# Shaping a nanobody against a response regulator

The target is a response regulator from Hyphomicrobiales, or possibly one domain of it: MQASILIVEDEWLIAEDYASTLTQAGYYVVGPCPSVDAALAALDQESIDAAVLDIQLHDETSFPVAKRLQSLGIPFAFLSGQGREHLPSELATCSLLPKPVARAALLTVASQLSSDATLQKKRR

The starting nanobody, numbered sequentially along its chain: QVQLVESGGGSVQAGGSLRLSCAASGKTSSIYGMGWFRQAPGKEREGVAALKWSDGSTYYADSVKGRFTVSLDNAKNTVYLQMNSLKPEDTALYYCAAVRLREYGGYPTYGDYYWGQGTQVTVSA

In silico complex, binder last:
Amino acid sequence: MQASILIVEDEWLIAEDYASTLTQAGYYVVGPCPSVDAALAALDQESIDAAVLDIQLHDETSFPVAKRLQSLGIPFAFLSGQGREHLPSELATCSLLPKPVARAALLTVASQLSSDATLQKKRR
Amino acid sequence: QVQLVESGGGSVQAGGSLRLSCAASGKTSSIYGMGWFRQAPGKEREGVAALKWSDGSTYYADSVKGRFTVSLDNAKNTVYLQMNSLKPEDTALYYCAAVRLREYGGYPTYGDYYWGQGTQVTVSA
């Protein structure tokens, strides 16, 4: 099994911890992308099964990436130090994992997301 | 293209201090960030502390905040990790890392990572 997971995270130390966690578990990691523009470019150029998005990036939120993932039917989860009430209404029901993110929680979410992606591909 | 050499590891009693050094050589002008990771026996590697080369901004793992300080000497291309109030759970192999950006679809993305050989820190109770 080698699901491809996009990571969007602007802090490189954290991005590497997430990437190594997922890679060691057998996922293919796209990115990590530190910005919305880099993430959108990756979505245009790579086959991506699922994504994990830090909400707050350096000067922006990852909400535009989330909206694009929704339009593409790609499952994803937010990572946030803030609660669900800070999400725009169109994203209010998205999966959200509270920070700090334990490695086990990241792996659980990645497994759930890749299972959802596999089922959607079979229905197509 | 970038070589990293750590030094400064050793054995210390709990409550003690150590200072790690990481000297970067090669094509260092393109380094985006440098920092420290650690791996204890039987555990996964984890990030400890990092800095951004251009503005010196820093990040620390919660487990080391207030005890560890990362700093940069630009003239020597050297990053330091000052470790104070050491605890037995800080015992690990400490790796220096550097990251370069690369373009992806015309946008900067975390690209090449470079790793040192690691230096052992052992903290006795």

All structures and outcomes here are computed predictions, untested by experiment.

## 1. P108D and Y110A

Both mutations fall in the binder's CDR3. Pro108 grazes the target's Pro34 and Ala38, while Tyr110 lies against target residues Asp10, Trp12, Ala15, Pro32 and Pro34 and hydrogen-bonds to the Asp10 backbone.

The candidate comes out far behind the starting design in the prediction, so that design remains the template for further mutations. No reliable binding arrangement emerges. Alanine probably leaves a cavity, and aspartate brings charge to a nonpolar patch; either could be responsible.

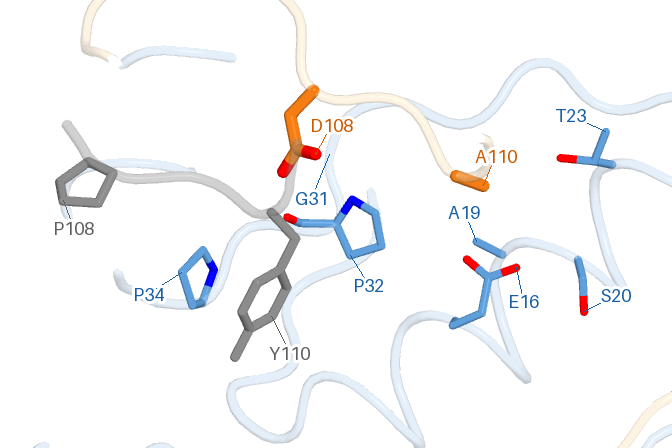
Y110A and P108D, overlaid on the template's pose near target Glu16, Pro32 and Pro34, with old side chains gray, new ones orange and target residues blue. Throughout, dashed lines are the polar contacts of just the one model drawn; some don't hold up in repeat predictions, and the text doesn't count them.

## 2. V99L and P108L

In CDR3, Val99 rests against the target's Trp12, and Pro108 sits lightly beside its Pro34 and Ala38.

Predicted affinity is lower. Leu99 still meets Trp12 and Leu108 only skims the surface, while the binder's Tyr107 gains a hydrogen bond to target Glu46. These contacts do not explain the loss.

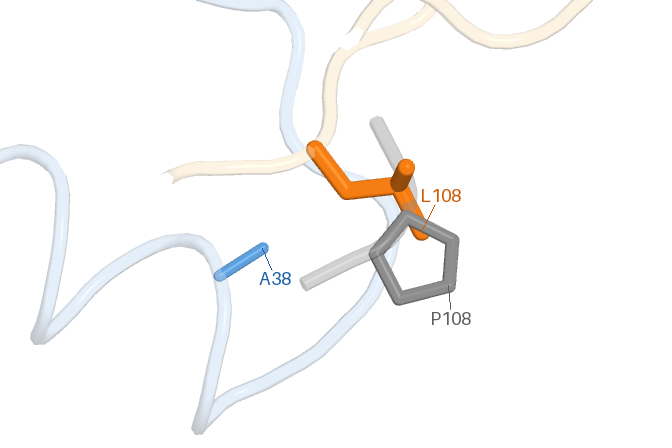
P108L beside the target's Ala38.

## 3. Y104L and Y107R

These CDR3 tyrosines cover a target helix and its end: Tyr104 contacts Ala42 and hydrogen-bonds to Glu46, and Tyr107 lies over Asp37, Ala38 and Ala41.

This pair underperforms in silico. Neither replacement holds a lasting contact, despite the acidic partners available to arginine. Flat rings may suit this alanine-rich surface better.

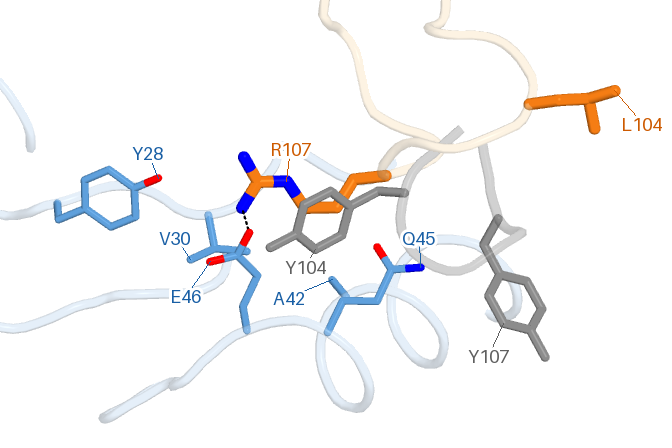
Y107R and Y104L, with the template overlaid on the candidate's pose, near target Val30, Ala42 and Glu46.

## 4. Y59G and Y104G

Tyr59 in CDR2 covers the target's Glu11, Leu13 and Ile14, and Tyr104 in CDR3 reaches its Ala42 and Glu46.

The result is a predicted loss. Gly59 makes only faint contact and Gly104 nothing stable. The binder's Tyr107 takes over the bond to Glu46, so the uncovered Leu13 and Ile14 may be the greater cost.

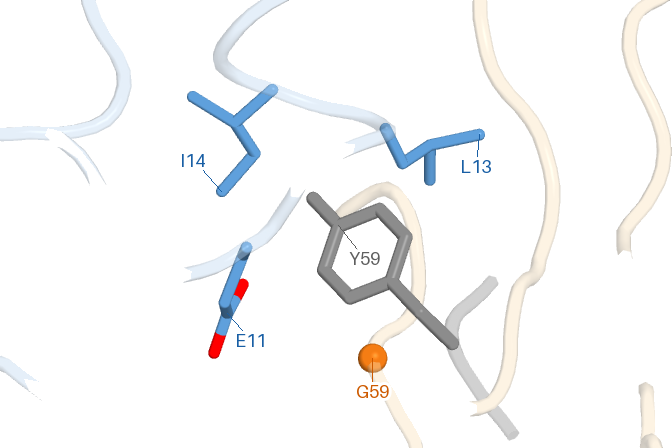
Y59G beside target Glu11, Leu13 and Ile14.

## 5. P108V and Y110M

Pro108 of CDR3 brushes the target's Pro34 and Ala38. Tyr110 fills the space between its Trp12 and Pro32, bonding to the Asp10 backbone.

The candidate comes out ahead in the prediction and becomes the template. Val108 stays peripheral. Met110 gives up the tyrosine's hydrogen bond but nestles against Asp10, Trp12, Pro32 and Pro34, and its backbone bonds to that of Pro32. The binder's Tyr32 now bonds to the Asp10 backbone and its Tyr107 reaches target Val30 and Gln45, although its Gly47 loses a bond to target Asp17. A flexible, nonpolar methionine may let the loop settle closer, but the mutations cannot be credited separately.

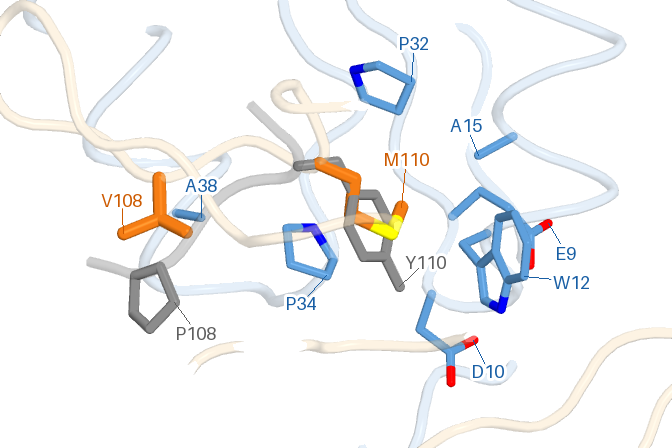
Y110M and P108V among target Asp10, Trp12, Pro32, Pro34 and Ala38.

## 6. G33W and T109H

Gly33 in CDR1 has only a glancing contact with the target's Trp12. Thr109 in CDR3 rests on the target's Gly31.

The pair is predicted to be beneficial, and both mutations enter the template. Trp33 lies against Glu11 and Trp12 and hydrogen-bonds to the Asp10 backbone, as the binder's Tyr32 gives up its own bond there. His109 stays on Gly31, and the binder's Tyr113 gains a bond to target Glu16. Tryptophan, offering both a broad ring and an NH donor, is the likelier contributor, though it is not tested alone.

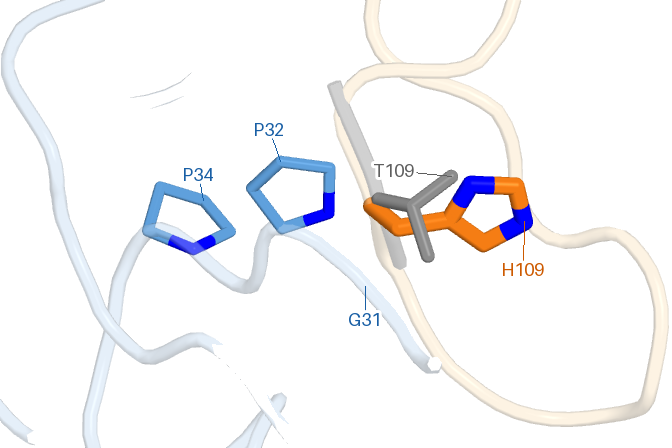
T109H beside target Gly31, Pro32 and Pro34.

## 7. H109T and M110F

In CDR3, His109 touches the target's Gly31. Met110 contacts its Asp10, Trp12 and Ala15 and shares a backbone hydrogen bond with Pro32.

Predicted affinity is essentially unchanged, and the template stays. Thr109 keeps the Gly31 contact. Phe110 lacks the backbone bond but lies against both Pro32 and Pro34, suggesting that this site accepts more than one large hydrophobic shape.

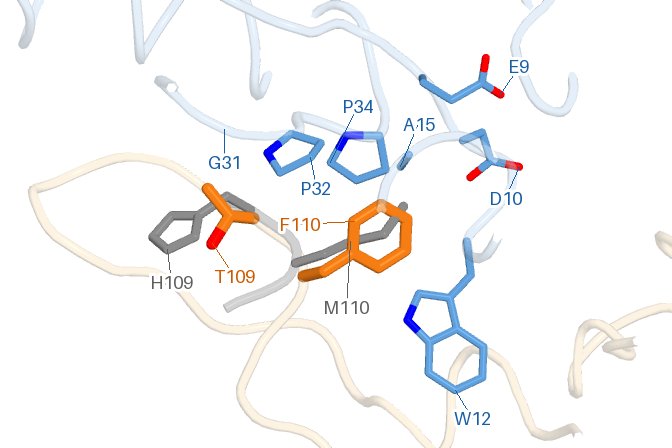
M110F and H109T near target Asp10, Trp12, Gly31 and Pro32.

## 8. Y32S and Y59R

Tyr32 in CDR1 now hydrogen-bonds to the target's Asp10 and leans on Pro34. Tyr59 in CDR2 spans the target's Glu11, Leu13 and Ile14.

A large predicted loss follows. Ser32 has no persistent contact, and Arg59 forms a salt bridge with Glu11 but leaves Leu13 and Ile14. An ion pair apparently cannot repay the removal of both rings.

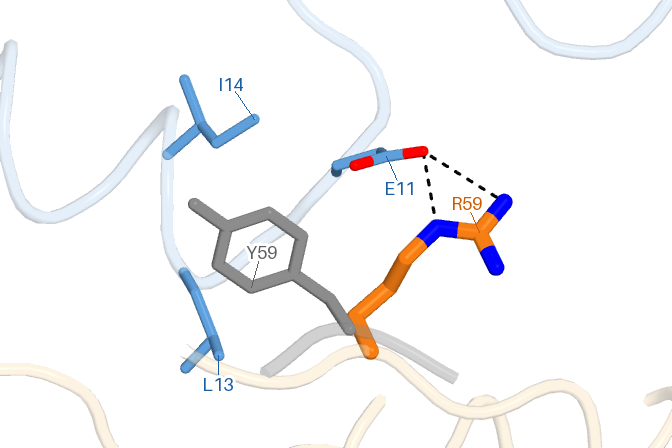
Y59R beside target Glu11, Leu13 and Ile14.

## 9. A98Y and Y107V

Ala98 in CDR3 just reaches the target's Trp12. Tyr107 stretches across target Val30, Cys33, Ala41 and Ala42 and hydrogen-bonds to Glu46.

In silico, the candidate underperforms badly. Tyr98 gains no real hold on Trp12, and Val107 touches only Ala42 and Gln45. Valine probably lacks the reach for this patch, and it has no hydroxyl to offer Glu46.

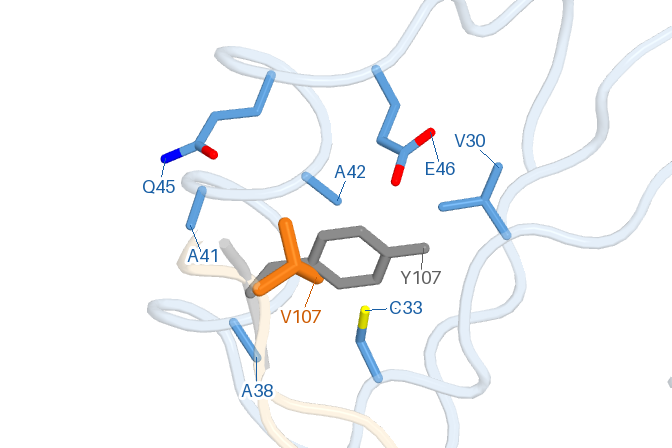
Y107V near target Val30, Ala42, Gln45 and Glu46.

## 10. Y107L and M110N

Within CDR3, Tyr107 bridges the target's Val30 and Glu46, while Met110 sits against its Asp10, Trp12 and Ala15.

Predicted affinity is much lower. The nanobody shifts on the target: Leu107 merely brushes Gly31, Asn110 moves to Tyr28, and the binder's Trp33 loses its bond to Asp10. The original side chains likely anchor the loop, and polar asparagine seems a poor match for the site beside Trp12.

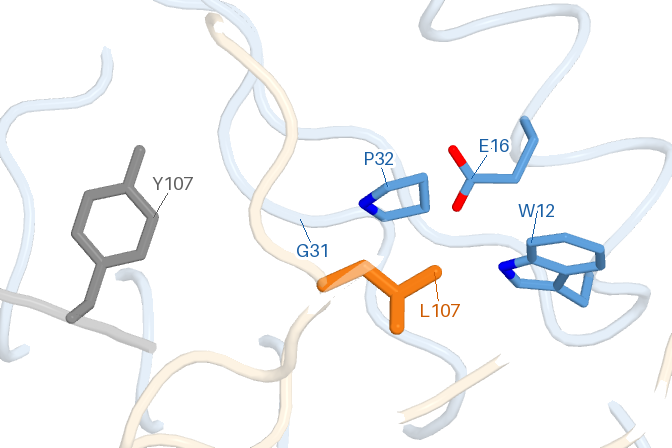
Y107L, with the template overlaid on the candidate's pose, near target Trp12, Gly31 and Pro32.

## 11. H109R and Y113F

His109 in CDR3 sits on the target's Gly31. Further along the loop, Tyr113 contacts target Trp12 and hydrogen-bonds to Glu16.

The mutations are predicted to be neutral and are not carried forward. Arg109 still meets Gly31, and Phe113 stays against Glu16 without the hydrogen bond or the Trp12 contact. Unless the changes offset each other, that hydroxyl contributes little.

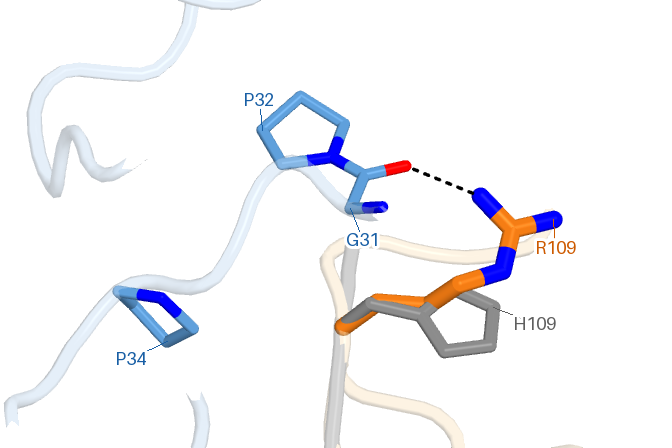
H109R beside target Gly31, Pro32 and Pro34.

## 12. A50I and V99L

Ala50 in CDR2 touches the target's Leu13, and Val99 in CDR3 touches the neighboring Trp12.

This candidate falls far behind in the prediction, with no dependable placement on the target. Both small residues already meet bulky partners, so enlarging them probably causes crowding.

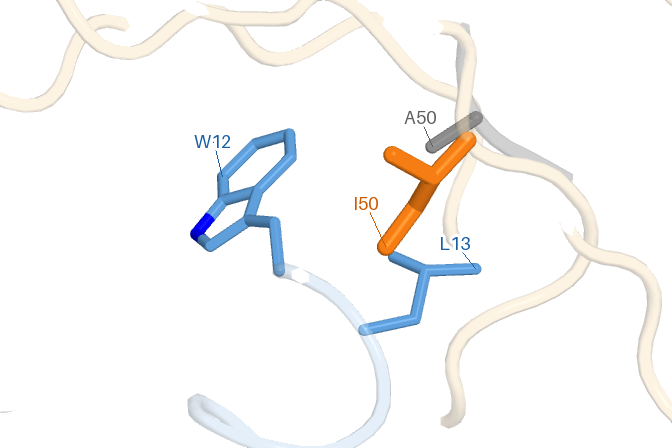
A50I, overlaid on the template's pose, beside target Trp12 and Leu13.

## 13. W33S and A50Y

Trp33 in CDR1 covers the target's Glu11 and Trp12 and bonds to the Asp10 backbone. Ala50 in CDR2 faces target Leu13.

The pair is predicted to be strongly deleterious, and the complex cannot be modelled with confidence. Serine removes the ring's contacts, but earlier templates dock with only glycine there, which casts suspicion on the bulk of Tyr50 too.

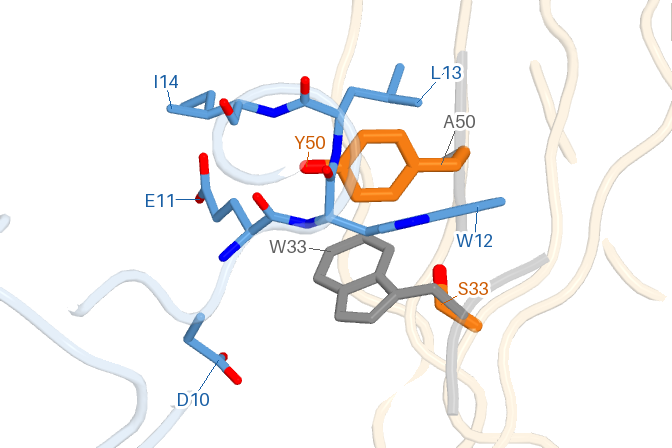
W33S and A50Y, overlaid on the template's pose, near target Asp10, Trp12 and Leu13.

## 14. Y32R and A98G

Tyr32 in CDR1 engages the target's Asp10 and Pro34, whereas Ala98 in CDR3 only skims its Trp12.

Predicted affinity drops sharply. Arg32, like serine before it, finds no stable partner, even with Asp10 nearby. Gly98 remains marginal at the interface but may loosen the base of the loop.

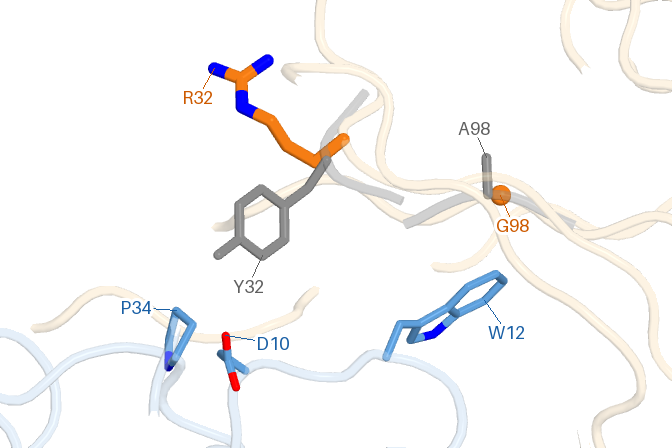
Y32R and A98G near target Asp10, Trp12 and Pro34.

## 15. K52F and G106M

Lys52 in CDR2 forms a salt bridge with the target's Asp10. Gly106 in CDR3 passes lightly by target Ala41 and Gln45.

The template far outperforms this candidate in silico, and the new binder's position is left uncertain. Phenylalanine cannot balance the charge of Asp10, and methionine may disturb a loop shape that relies on glycine.

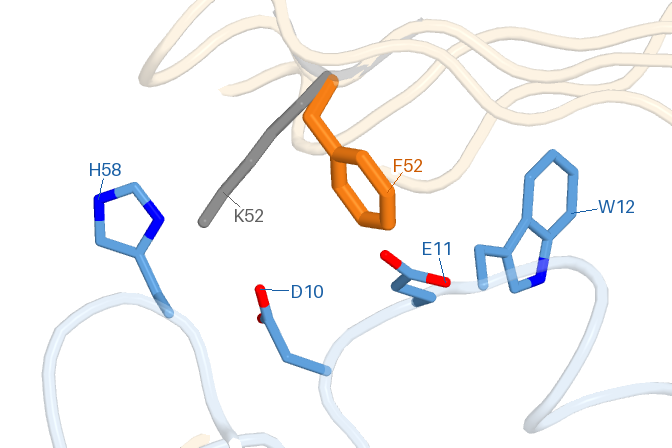
K52F, overlaid on the template's pose, near target Asp10, Trp12 and His58.

## 16. A50V and K52L

Both sites lie in CDR2, where Ala50 meets the target's Leu13 and Lys52 pairs with its Asp10.

The predicted loss is large, and no trustworthy complex forms. Every enlargement of Ala50 and every replacement of Lys52 has ended this way, though always alongside another mutation. Crowding and a lost salt bridge are both plausible causes.

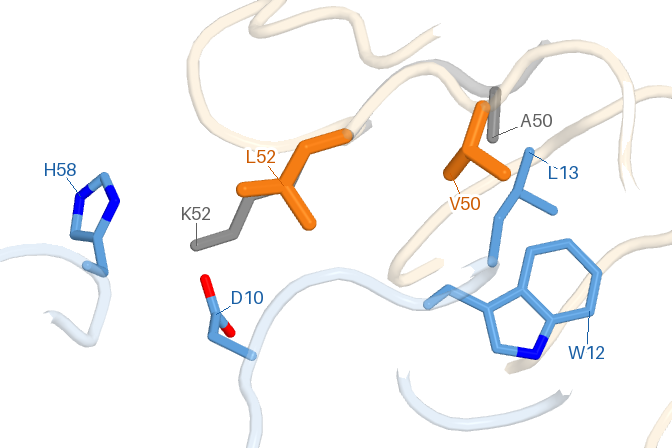
A50V and K52L, overlaid on the template's pose, near target Asp10, Trp12 and Leu13.

## 17. A98T and H109V

In CDR3, Ala98 lies at the edge of the target's Trp12, and His109 rests on its Gly31.

The candidate comes out behind in the prediction. Both replacements keep those contacts, while the binder's Met110 loses touch with target Ala15. Since position 109 tolerates the similarly shaped threonine, Thr98 may be the problem, but the contacts offer little explanation.

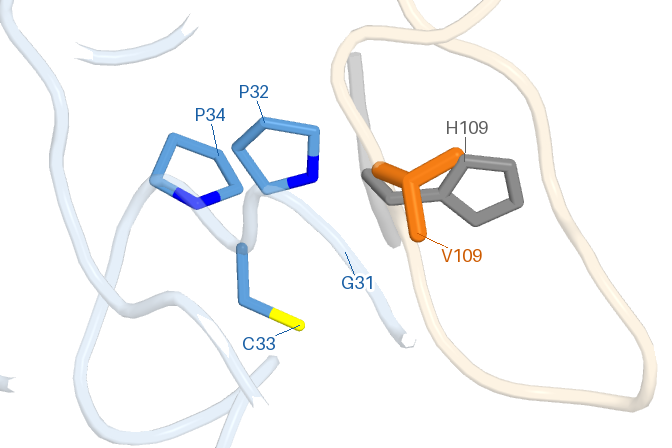
H109V beside target Gly31, Pro32, Cys33 and Pro34.

## 18. W33G and V108D

Trp33 in CDR1 engages the target's Asp10, Glu11 and Trp12. Val108 in CDR3 grazes target Cys33, Pro34 and Ala38.

Predicted affinity is far lower, and no credible pose is found. Reverting to glycine alone seems unlikely to do this, since earlier templates dock with it. Asp108 also appears in the first candidate, which points to a charge ill suited to this nonpolar patch.

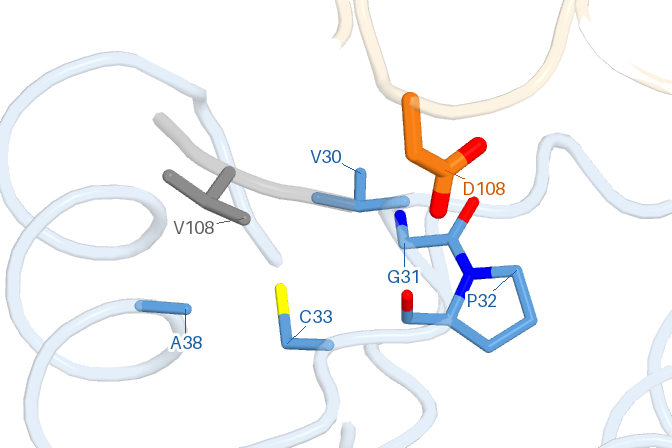
V108D, overlaid on the template's pose, near target Pro32, Cys33 and Ala38.

## The resulting design

Candidate 6 is the best overall, carrying G33W, P108V, T109H and Y110M. It comes out far ahead of the starting nanobody in the prediction, with a confidently modelled interface.

Its sequence: QVQLVESGGGSVQAGGSLRLSCAASGKTSSIYWMGWFRQAPGKEREGVAALKWSDGSTYYADSVKGRFTVSLDNAKNTVYLQMNSLKPEDTALYYCAAVRLREYGGYVHMGDYYWGQGTQVTVSA

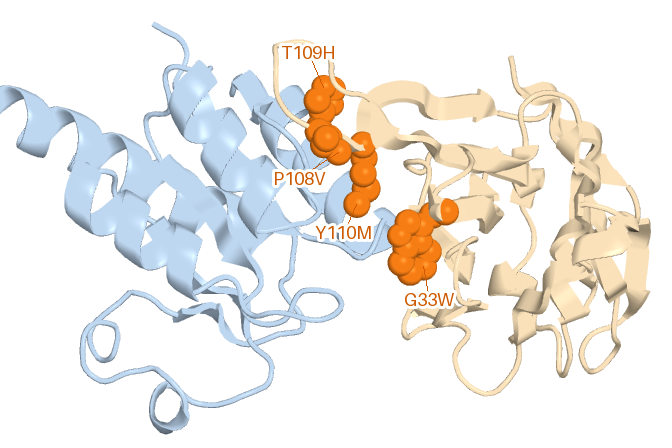
The final complex, with the target pale blue, the binder pale orange and the side chains that differ from the start as orange spheres.

## What this target wants from a binder

The predictions favor a close hydrophobic fit around the target's Trp12 and Leu13. The binder supplies it with tryptophan at 33, methionine or phenylalanine at 110, tyrosine at 59 and the framework's Phe37, alongside the compact Ala50, Ala97 and Val99.

They also favor polar groups that reach the target's acidic residues: the binder's Tyr32, Trp33 and Lys52 at Asp10, and its Tyr107 spanning the nonpolar patch from Val30 to bond with Glu46. Framework Glu44 pairs with target Arg103. Binder position 109 appears to accept histidine, threonine or arginine, and 113 either tyrosine or phenylalanine.

Since all mutations come in pairs, the cautions are inferences. The predictions argue against enlarging binder positions 50 and 99, changing Ala98 or Lys52, placing aspartate at 108, or using a tiny or strongly polar residue at 110. Although the target is acidic here, they consistently prefer tyrosine to arginine at 32, 59 and 107.